# Remodelling a minibinder's interface with an enoyl-CoA hydratase-related protein

The surface covered by the binder comprised an exposed β-strand, its flanking loops and a largely hydrophobic helical face. It belonged to an enoyl-CoA hydratase-related protein from Pseudomonadota. A 66-residue minibinder paired its third strand with the exposed strand and laid nonpolar side chains against the helices. All structures and binding outcomes described here were computed rather than measured.

Target sequence: MRRGALTSCPRRDPCCHTAIISGESARFGQPGLAVGTIPGLGGTQRLPRWIGRMRALDGCLRARIVSAREAQDAGLVTQVVADENVVPHAIAYAQEVAAYSLPAPILLKEAINRTAEMPLSVGLDFETRLFYSTSAFEDRREGMAAFLEKRAPVFRHA

Starting binder: PRRRRRVELEGVEAEEVEPEDEDEVLREFGISRDDIPENMAIVDFDEDGPYVFILSDGRLKVVPAR

Predicted structure:
Amino acid sequence: MRRGALTSCPRRDPCCHTAIISGESARFGQPGLAVGTIPGLGGTQRLPRWIGRMRALDGCLRARIVSAREAQDAGLVTQVVADENVVPHAIAYAQEVAAYSLPAPILLKEAINRTAEMPLSVGLDFETRLFYSTSAFEDRREGMAAFLEKRAPVFRHA
Amino acid sequence: PRRRRRVELEGVEAEEVEPEDEDEVLREFGISRDDIPENMAIVDFDEDGPYVFILSDGRLKVVPAR
């Protein structure tokens, strides 16, 4: 069994993460200029796609090391919590997502993650095809039935 | 097939990845080590369920958050 669904992700580096939970003490930066070079591990390409070109230029050109709060405000991390809460919060986050029918979040993750790799018109077409593929999910039928019956759904993740 | 040591993190059991296996685990889940600084956790999931990756005490740990 293949873990991580690597073949469904267009690139390992930019598209395989669902959420990043950061402690308040974490620090983020691309300090290559401080040692006379540039970021070489994808920073010049991923960072502007995540936080915008101008913030990426500022961070890299000034070799900034920024706080977790600033990273969250820029869109680099999902959420900042107290350091001791990083692990329990990340687990709770994962369990909340998994309470939905997992085939749907997997498609949702892929659709969002591919925005960096395709033009908008192609991405919208891709989203539409993924959307209609959910009609084959058993859990979509349960979800609609539970909604109409005003009850909590019971998902089998299929 | 390296032994995975079970450890407890914040009241939850995790699997500590041996240093020689870290590259394989990261590749299997499609994660770059540069994406896991200290005091940070990465949440992800696939058809087998959700999981959390943590770099703690210089070691990669994986929590199946079932």

Each step was compared with the baseline, the best design up to that point, and its replacements were carried forward only if they improved on it.

## Arg27Asp + Glu38Val + Ala41Tyr

Predicted affinity after Arg27Asp + Glu38Val + Ala41Tyr stood below that of the baseline. Binder Ala41 had paired its backbone with target Ile21, whereas Glu38 had only grazed the target and Arg27 had made no lasting contact. The variant could not be placed reliably, so crowding of the paired strands by tyrosine remained a conjecture.

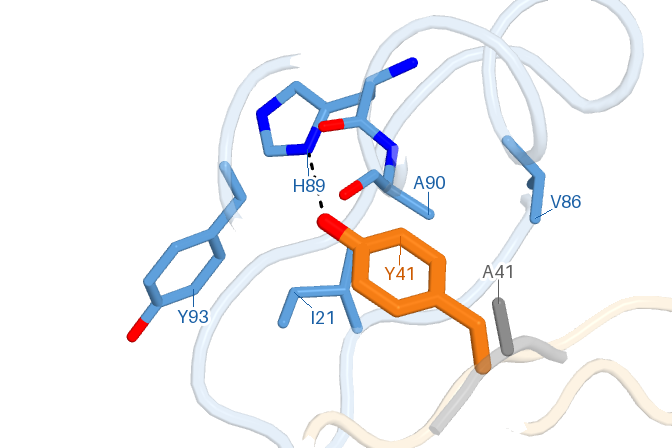
Ala41Tyr, with the old side chain in gray, the new one in orange, and target residues including Ile21, Val86 and Ala90 in blue. Throughout, dashed lines are the polar contacts of just the one model drawn; the text follows the consensus of the predictions, so the two can differ.

## Asp35Glu + Asn39Ile + Asp48Ala + Ile54Ala

Where Asp35Glu + Asn39Ile + Asp48Ala + Ile54Ala was introduced, modelled affinity fell sharply. Binder Asp35 and Asn39 had hydrogen-bonded to target His17 and Ser25, respectively, and binder Ile54 had rested against target Val87. Isoleucine lacks a polar side chain and alanine offers little hydrophobic surface, but no dependable structure emerged to show which change mattered.

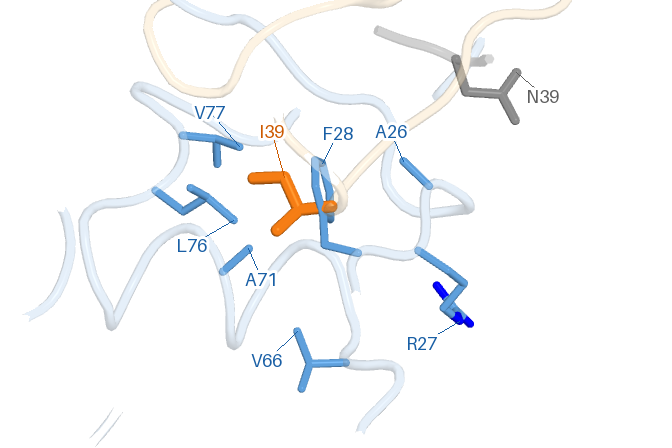
Asn39Ile, superimposed on the earlier design's pose, with target Ala26, Arg27 and Phe28.

## Val12Phe + Asp35Ser + Asp44Leu

Val12Phe + Asp35Ser + Asp44Leu brought essentially no change in predicted binding. The binder shifted, and its Phe12 extended a contact with target Ile91 to Val87 and Pro88. Ser35 lost the hydrogen bond to target His17, while Leu44 leaned on that histidine in place of bonding to target Thr18 and Lys109. Added nonpolar contact may have offset the polar losses.

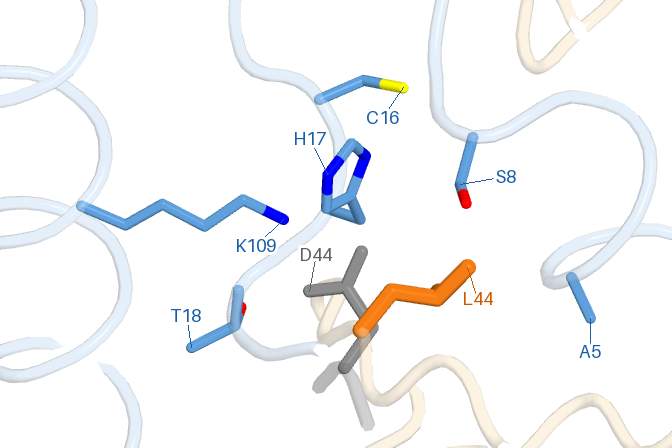
Asp44Leu with target His17, Thr18 and Lys109.

## Ile42Trp

With Ile42Trp, the binder was predicted to bind about as tightly as before. Isoleucine had lain against target His17, whereas tryptophan met target Ile20 in a shifted pose. The larger ring apparently exchanged one contact for another without net benefit.

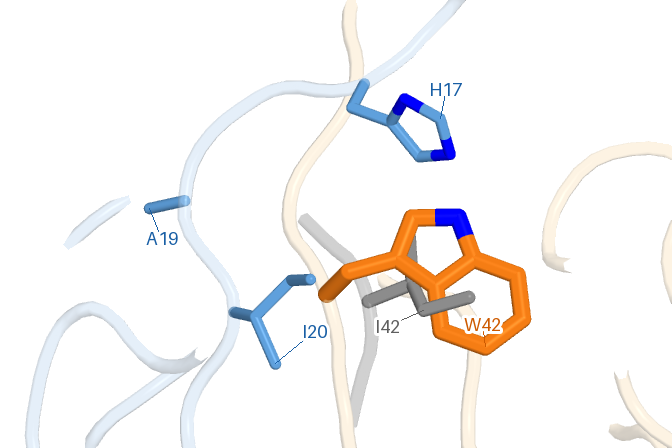
Ile42Trp with target His17, Ala19 and Ile20.

## Ile31Arg

Once Ile31Arg was made, the binder's expected grip roughly matched that of the baseline. Both side chains at this loop position rested against target His17, suggesting that the aliphatic stem of arginine could stand in for isoleucine.

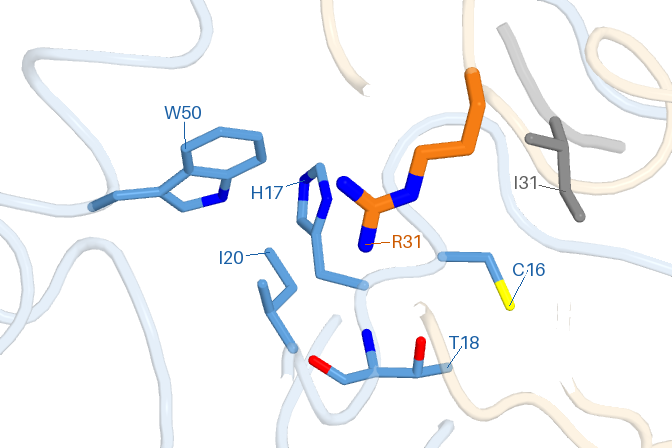
Ile31Arg with target Cys16, His17 and Thr18.

## Glu28Tyr + Ile31Tyr + Ala41Phe + Asp48Trp

Glu28Tyr + Ile31Tyr + Ala41Phe + Asp48Trp left computed affinity diminished. Binder Ile31 had touched target His17 and Ala41 had paired with the target strand, while the other positions had lacked stable contacts. No credible binding mode was found. An aromatic ring at position 41 was again a suspect, although its effect was not isolated.

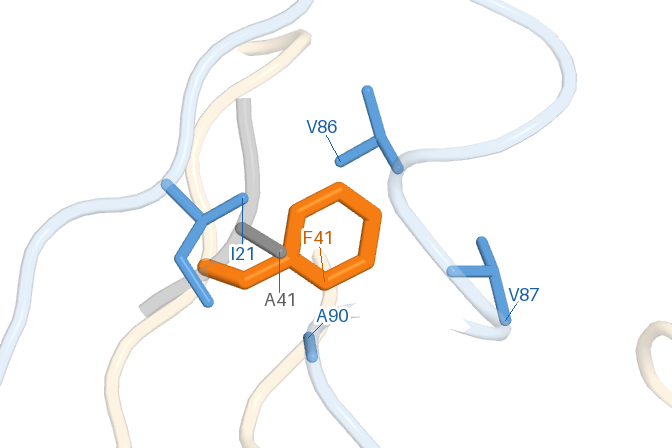
Ala41Phe with target Ile21, Val86, Val87 and Ala90.

## Asp34Lys + Glu38Leu + Ala41Lys

Predicted affinity after Asp34Lys + Glu38Leu + Ala41Lys stood far below the baseline's. The binder's loop residues Asp34 and Glu38 had merely brushed target Leu41 and Ala26. A long, charged lysine at the strand junction could have been costly to bury, but the variant's placement was too uncertain to confirm this.

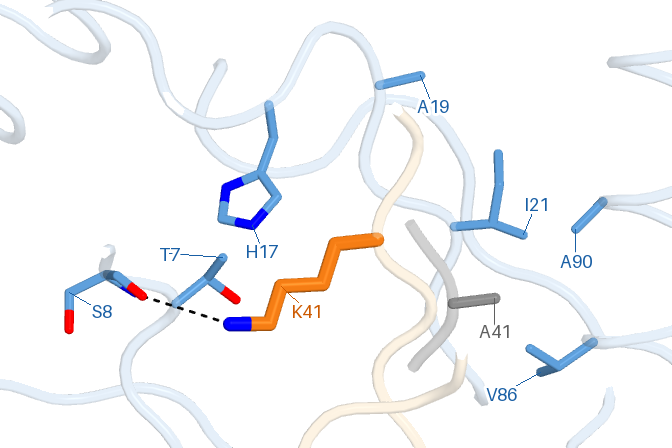
Ala41Lys with target Ala19, Ile21, Val86 and Ala90.

## Asp44Ser

Where Asp44Ser was made, modelled affinity was preserved. Aspartate, on the binder's third strand, had formed a hydrogen bond to target Thr18 and a salt bridge with Lys109. Serine instead hydrogen-bonded to that lysine and to the backbone of target Cys16, so the negative charge seemed dispensable.

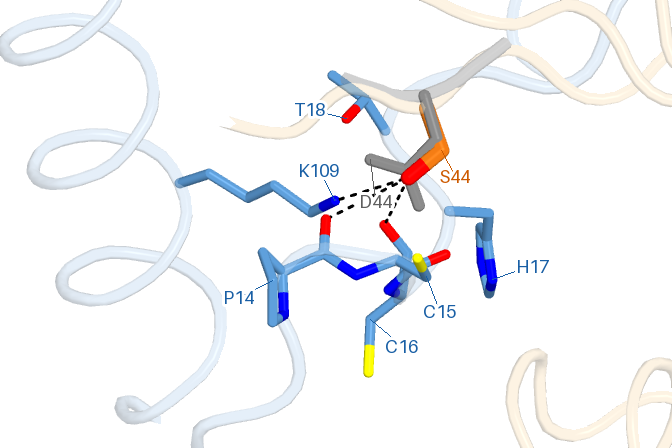
Asp44Ser with target Cys16, Thr18 and Lys109.

## Glu10Asp + Ala41Leu + Ile42Lys + Val52Pro

Glu10Asp + Ala41Leu + Ile42Lys + Val52Pro marked a large regression in predicted binding. Binder Glu10 had contacted target Val87 and Pro88, Val52 had covered target Ala90 and Ile91, and positions 41 and 42 had lined the strand junction. The new complex was poorly defined. Proline, lacking an amide hydrogen, may have disrupted the binder's fourth strand, although bulk at position 41 was also a plausible cause.

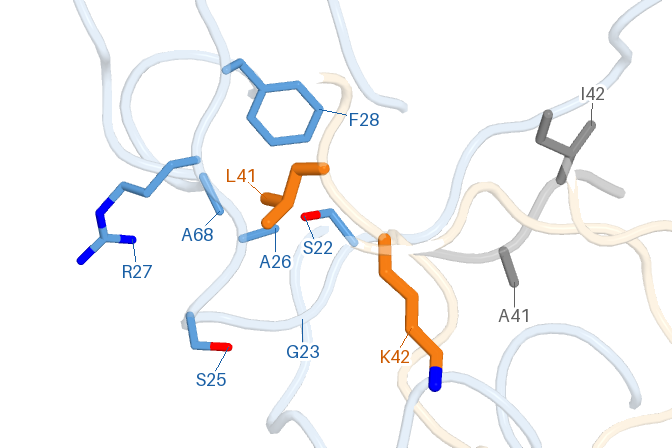
Ala41Leu + Ile42Lys, superimposed on the earlier design's pose, with target Ser22, Gly23 and Phe28.

## Phe45Ala

With Phe45Ala, the modelled binder appeared to hold the target about as tightly as before. The ring had contacted target Thr18, Val97, Leu102, Pro105, Ile106 and Lys109; alanine kept only the backbone hydrogen bond to Lys109. Binder Asp44 also lost its bond to target Thr18, while Asn39 gained contact with target Asp83. The contacts did not explain why so much packing proved expendable.

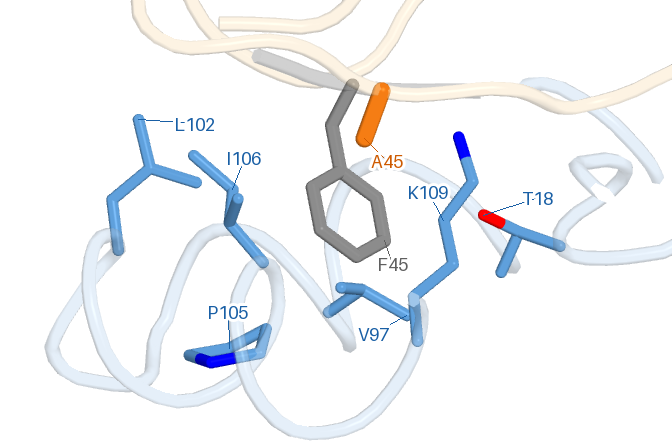
Phe45Ala with target Val97, Leu102, Pro105, Ile106 and Lys109.

## Asp44Ala + Glu47Lys + Pro50Tyr + Arg59Gln

Once Asp44Ala + Glu47Lys + Pro50Tyr + Arg59Gln was introduced, the expected grip stayed near the baseline's. Binder Tyr50 kept proline's contact with target Ala98 and exchanged Ala94 for Val97 and Leu102, while binder Phe45 lost Val97. Ala44 gave up its polar bonds and settled against target His17, and positions 47 and 59 remained peripheral. Gains and losses may have cancelled.

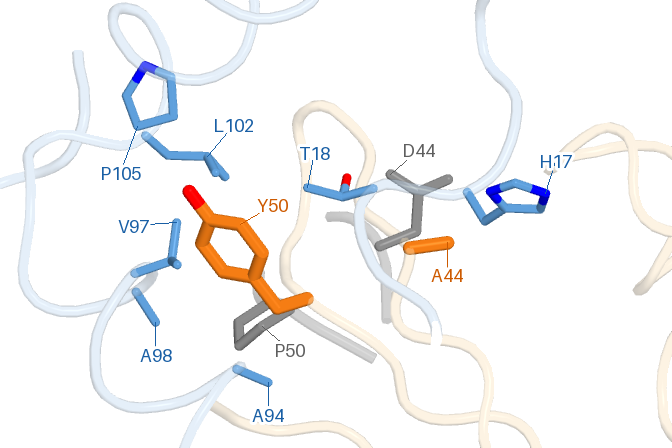
Pro50Tyr + Asp44Ala with target His17, Val97, Ala98 and Leu102.

## Leu9Ala + Glu28Leu + Gly30Phe + Val52His

Leu9Ala + Glu28Leu + Gly30Phe + Val52His left computed affinity greatly diminished. Binder Leu9 had met target Val87, whereas Glu28 and Gly30 had offered little or no contact. The larger, polar histidine may have fitted poorly where valine had faced target Ala90 and Ile91, or losing glycine may have strained the loop. No trustworthy pose was available to distinguish these possibilities.

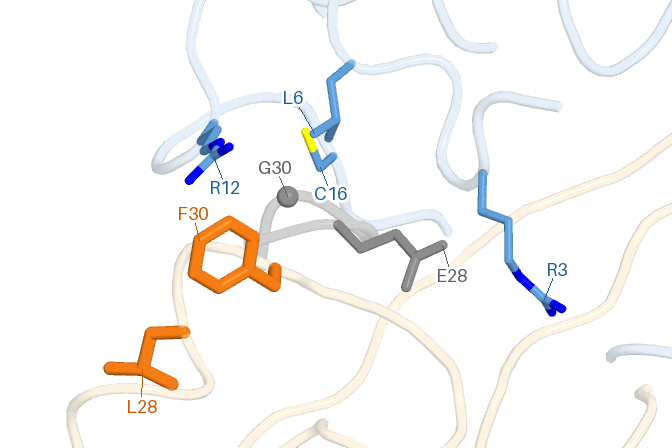
Glu28Leu + Gly30Phe, superimposed on the earlier design's pose, with target Arg3, Leu6, Arg12 and Cys16.

## Leu9Val + Asp34Glu + Leu55Arg

Predicted affinity after Leu9Val + Asp34Glu + Leu55Arg stood above that of the baseline, and all three replacements were carried forward. Binder Val9 only skimmed target Val87 and Ile91, and neither Glu34 nor Arg55 engaged the target consistently. Elsewhere, binder Met40 moved from target Ile20 to Ser22. These modest differences offered no clear explanation for the gain.

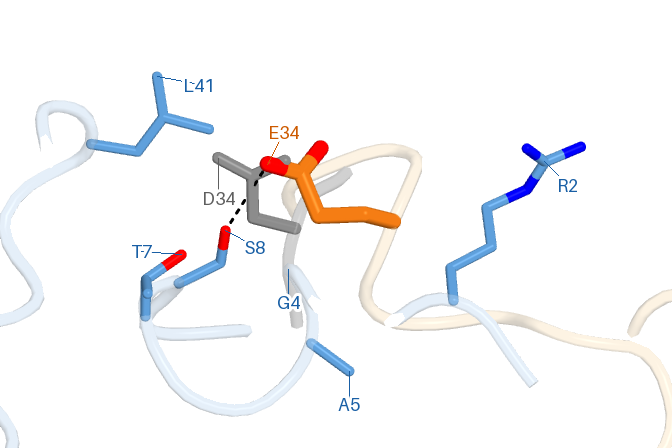
Asp34Glu with target Arg2, Ala5 and Leu41.

## Asp35Pro + Asp44Trp + Phe45Val + Pro50Tyr

Where Asp35Pro + Asp44Trp + Phe45Val + Pro50Tyr was introduced, modelled affinity declined. Binder Trp44 traded the salt bridge for contact with target Cys16 and His17, and Val45 met target Thr18 but relinquished Val97, Pro105 and Ile106. Tyr50 hydrogen-bonded to the backbone of target Val97, while position 35 stayed unengaged. Since the salt bridge and ring had each been expendable earlier, their joint loss or the accompanying shift in pose may have been responsible.

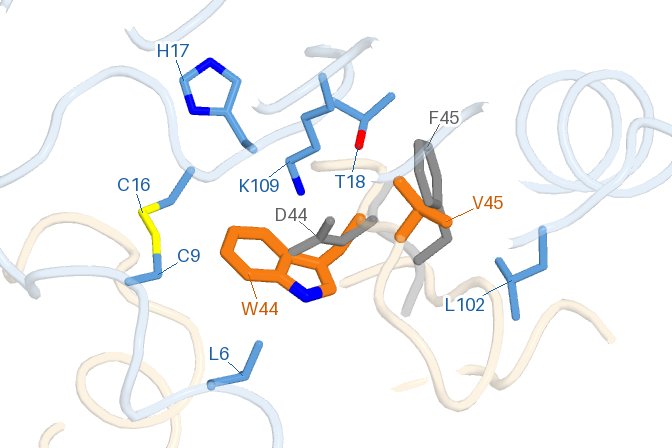
Phe45Val + Asp44Trp with target Cys16, His17, Thr18 and Lys109.

## Val52Ala

Val52Ala was an improvement in predicted binding and entered the baseline. Alanine retained valine's contacts with target Ala90 and Ile91. Binder Val9 and Pro50 gained target Ile91 and Val97, respectively, and binder Ala65 moved from target Ile91 to Ala94, although Val43 lost its packing against target Ala19. The smaller side chain plausibly let the sheet settle more closely against the helix.

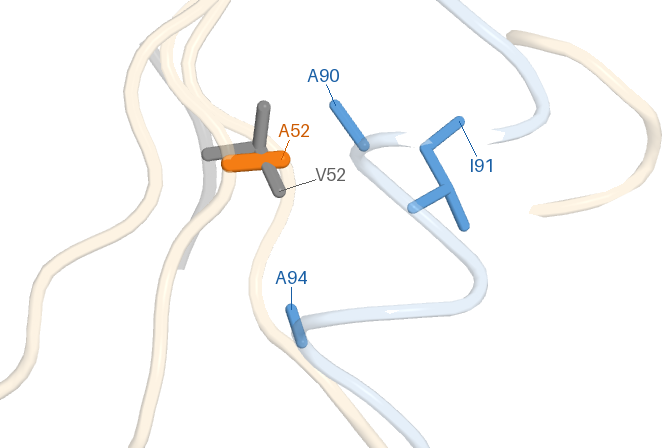
Val52Ala with target Ala90, Ile91 and Ala94.

## Val12Lys + Asn39His + Met40Leu + Pro50Val

With Val12Lys + Asn39His + Met40Leu + Pro50Val, the binder was predicted to bind more tightly, and the set was retained. Binder His39 preserved the backbone bond to target Gly23 while exchanging Ser25 and Ala26 for Asp83. Leu40 kept target Ser22 and Phe28 and traded Ala26 for Ile20. Val50 added target Leu102 to Ala94, Val97 and Ala98, whereas Lys12 lost valine's faint contacts. Better hydrophobic fit at positions 40 and 50 was a reasonable inference, but no replacement was tested alone.

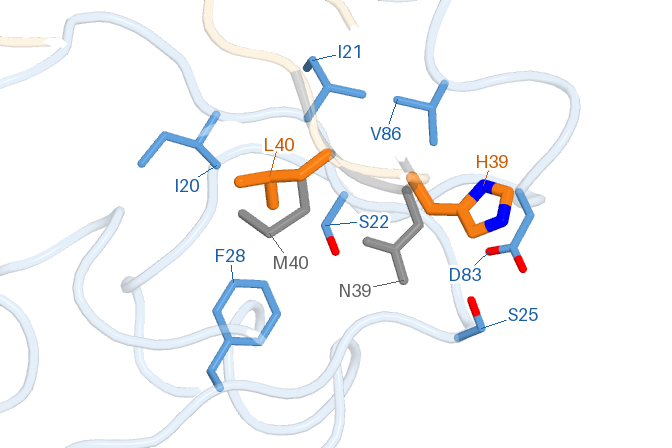
Asn39His + Met40Leu with target Ile20, Ser22, Phe28 and Asp83.

## The resulting design and the target's preferences

The best design carried Leu9Val + Val12Lys + Asp34Glu + Asn39His + Met40Leu + Pro50Val + Val52Ala + Leu55Arg, and its predicted binding far surpassed that of the starting binder.

Final binder: PRRRRRVEVEGKEAEEVEPEDEDEVLREFGISREDIPEHLAIVDFDEDGVYAFIRSDGRLKVVPAR

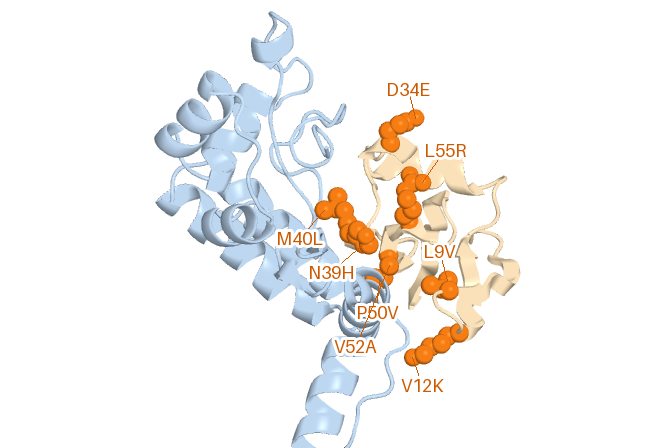
The final complex, with the target in pale blue, the binder in pale orange and side chains differing from the start as orange spheres.

The predictions favored a binder whose backbone at positions 39, 41 and 43 paired with target Gly23, Ile21 and Ala19. Nonpolar side chains surrounded this pairing: Leu40 against target Ile20 and Phe28, and Val43, Val50 and Ile54 along the target's helical face. At binder position 52, opposite target Ala90 and Ile91, alanine was preferred to valine, the only gain traced to a single replacement.

Binder positions 31, 42, 44 and 45 were more permissive, each accepting a quite different side chain individually, although a variant combining Trp44 and Val45 with other changes fared worse. The predictions disfavored every variant with a larger residue at position 41, or with proline or histidine at 52. Those replacements always came with others, but the pattern argued for keeping both positions small and nonpolar.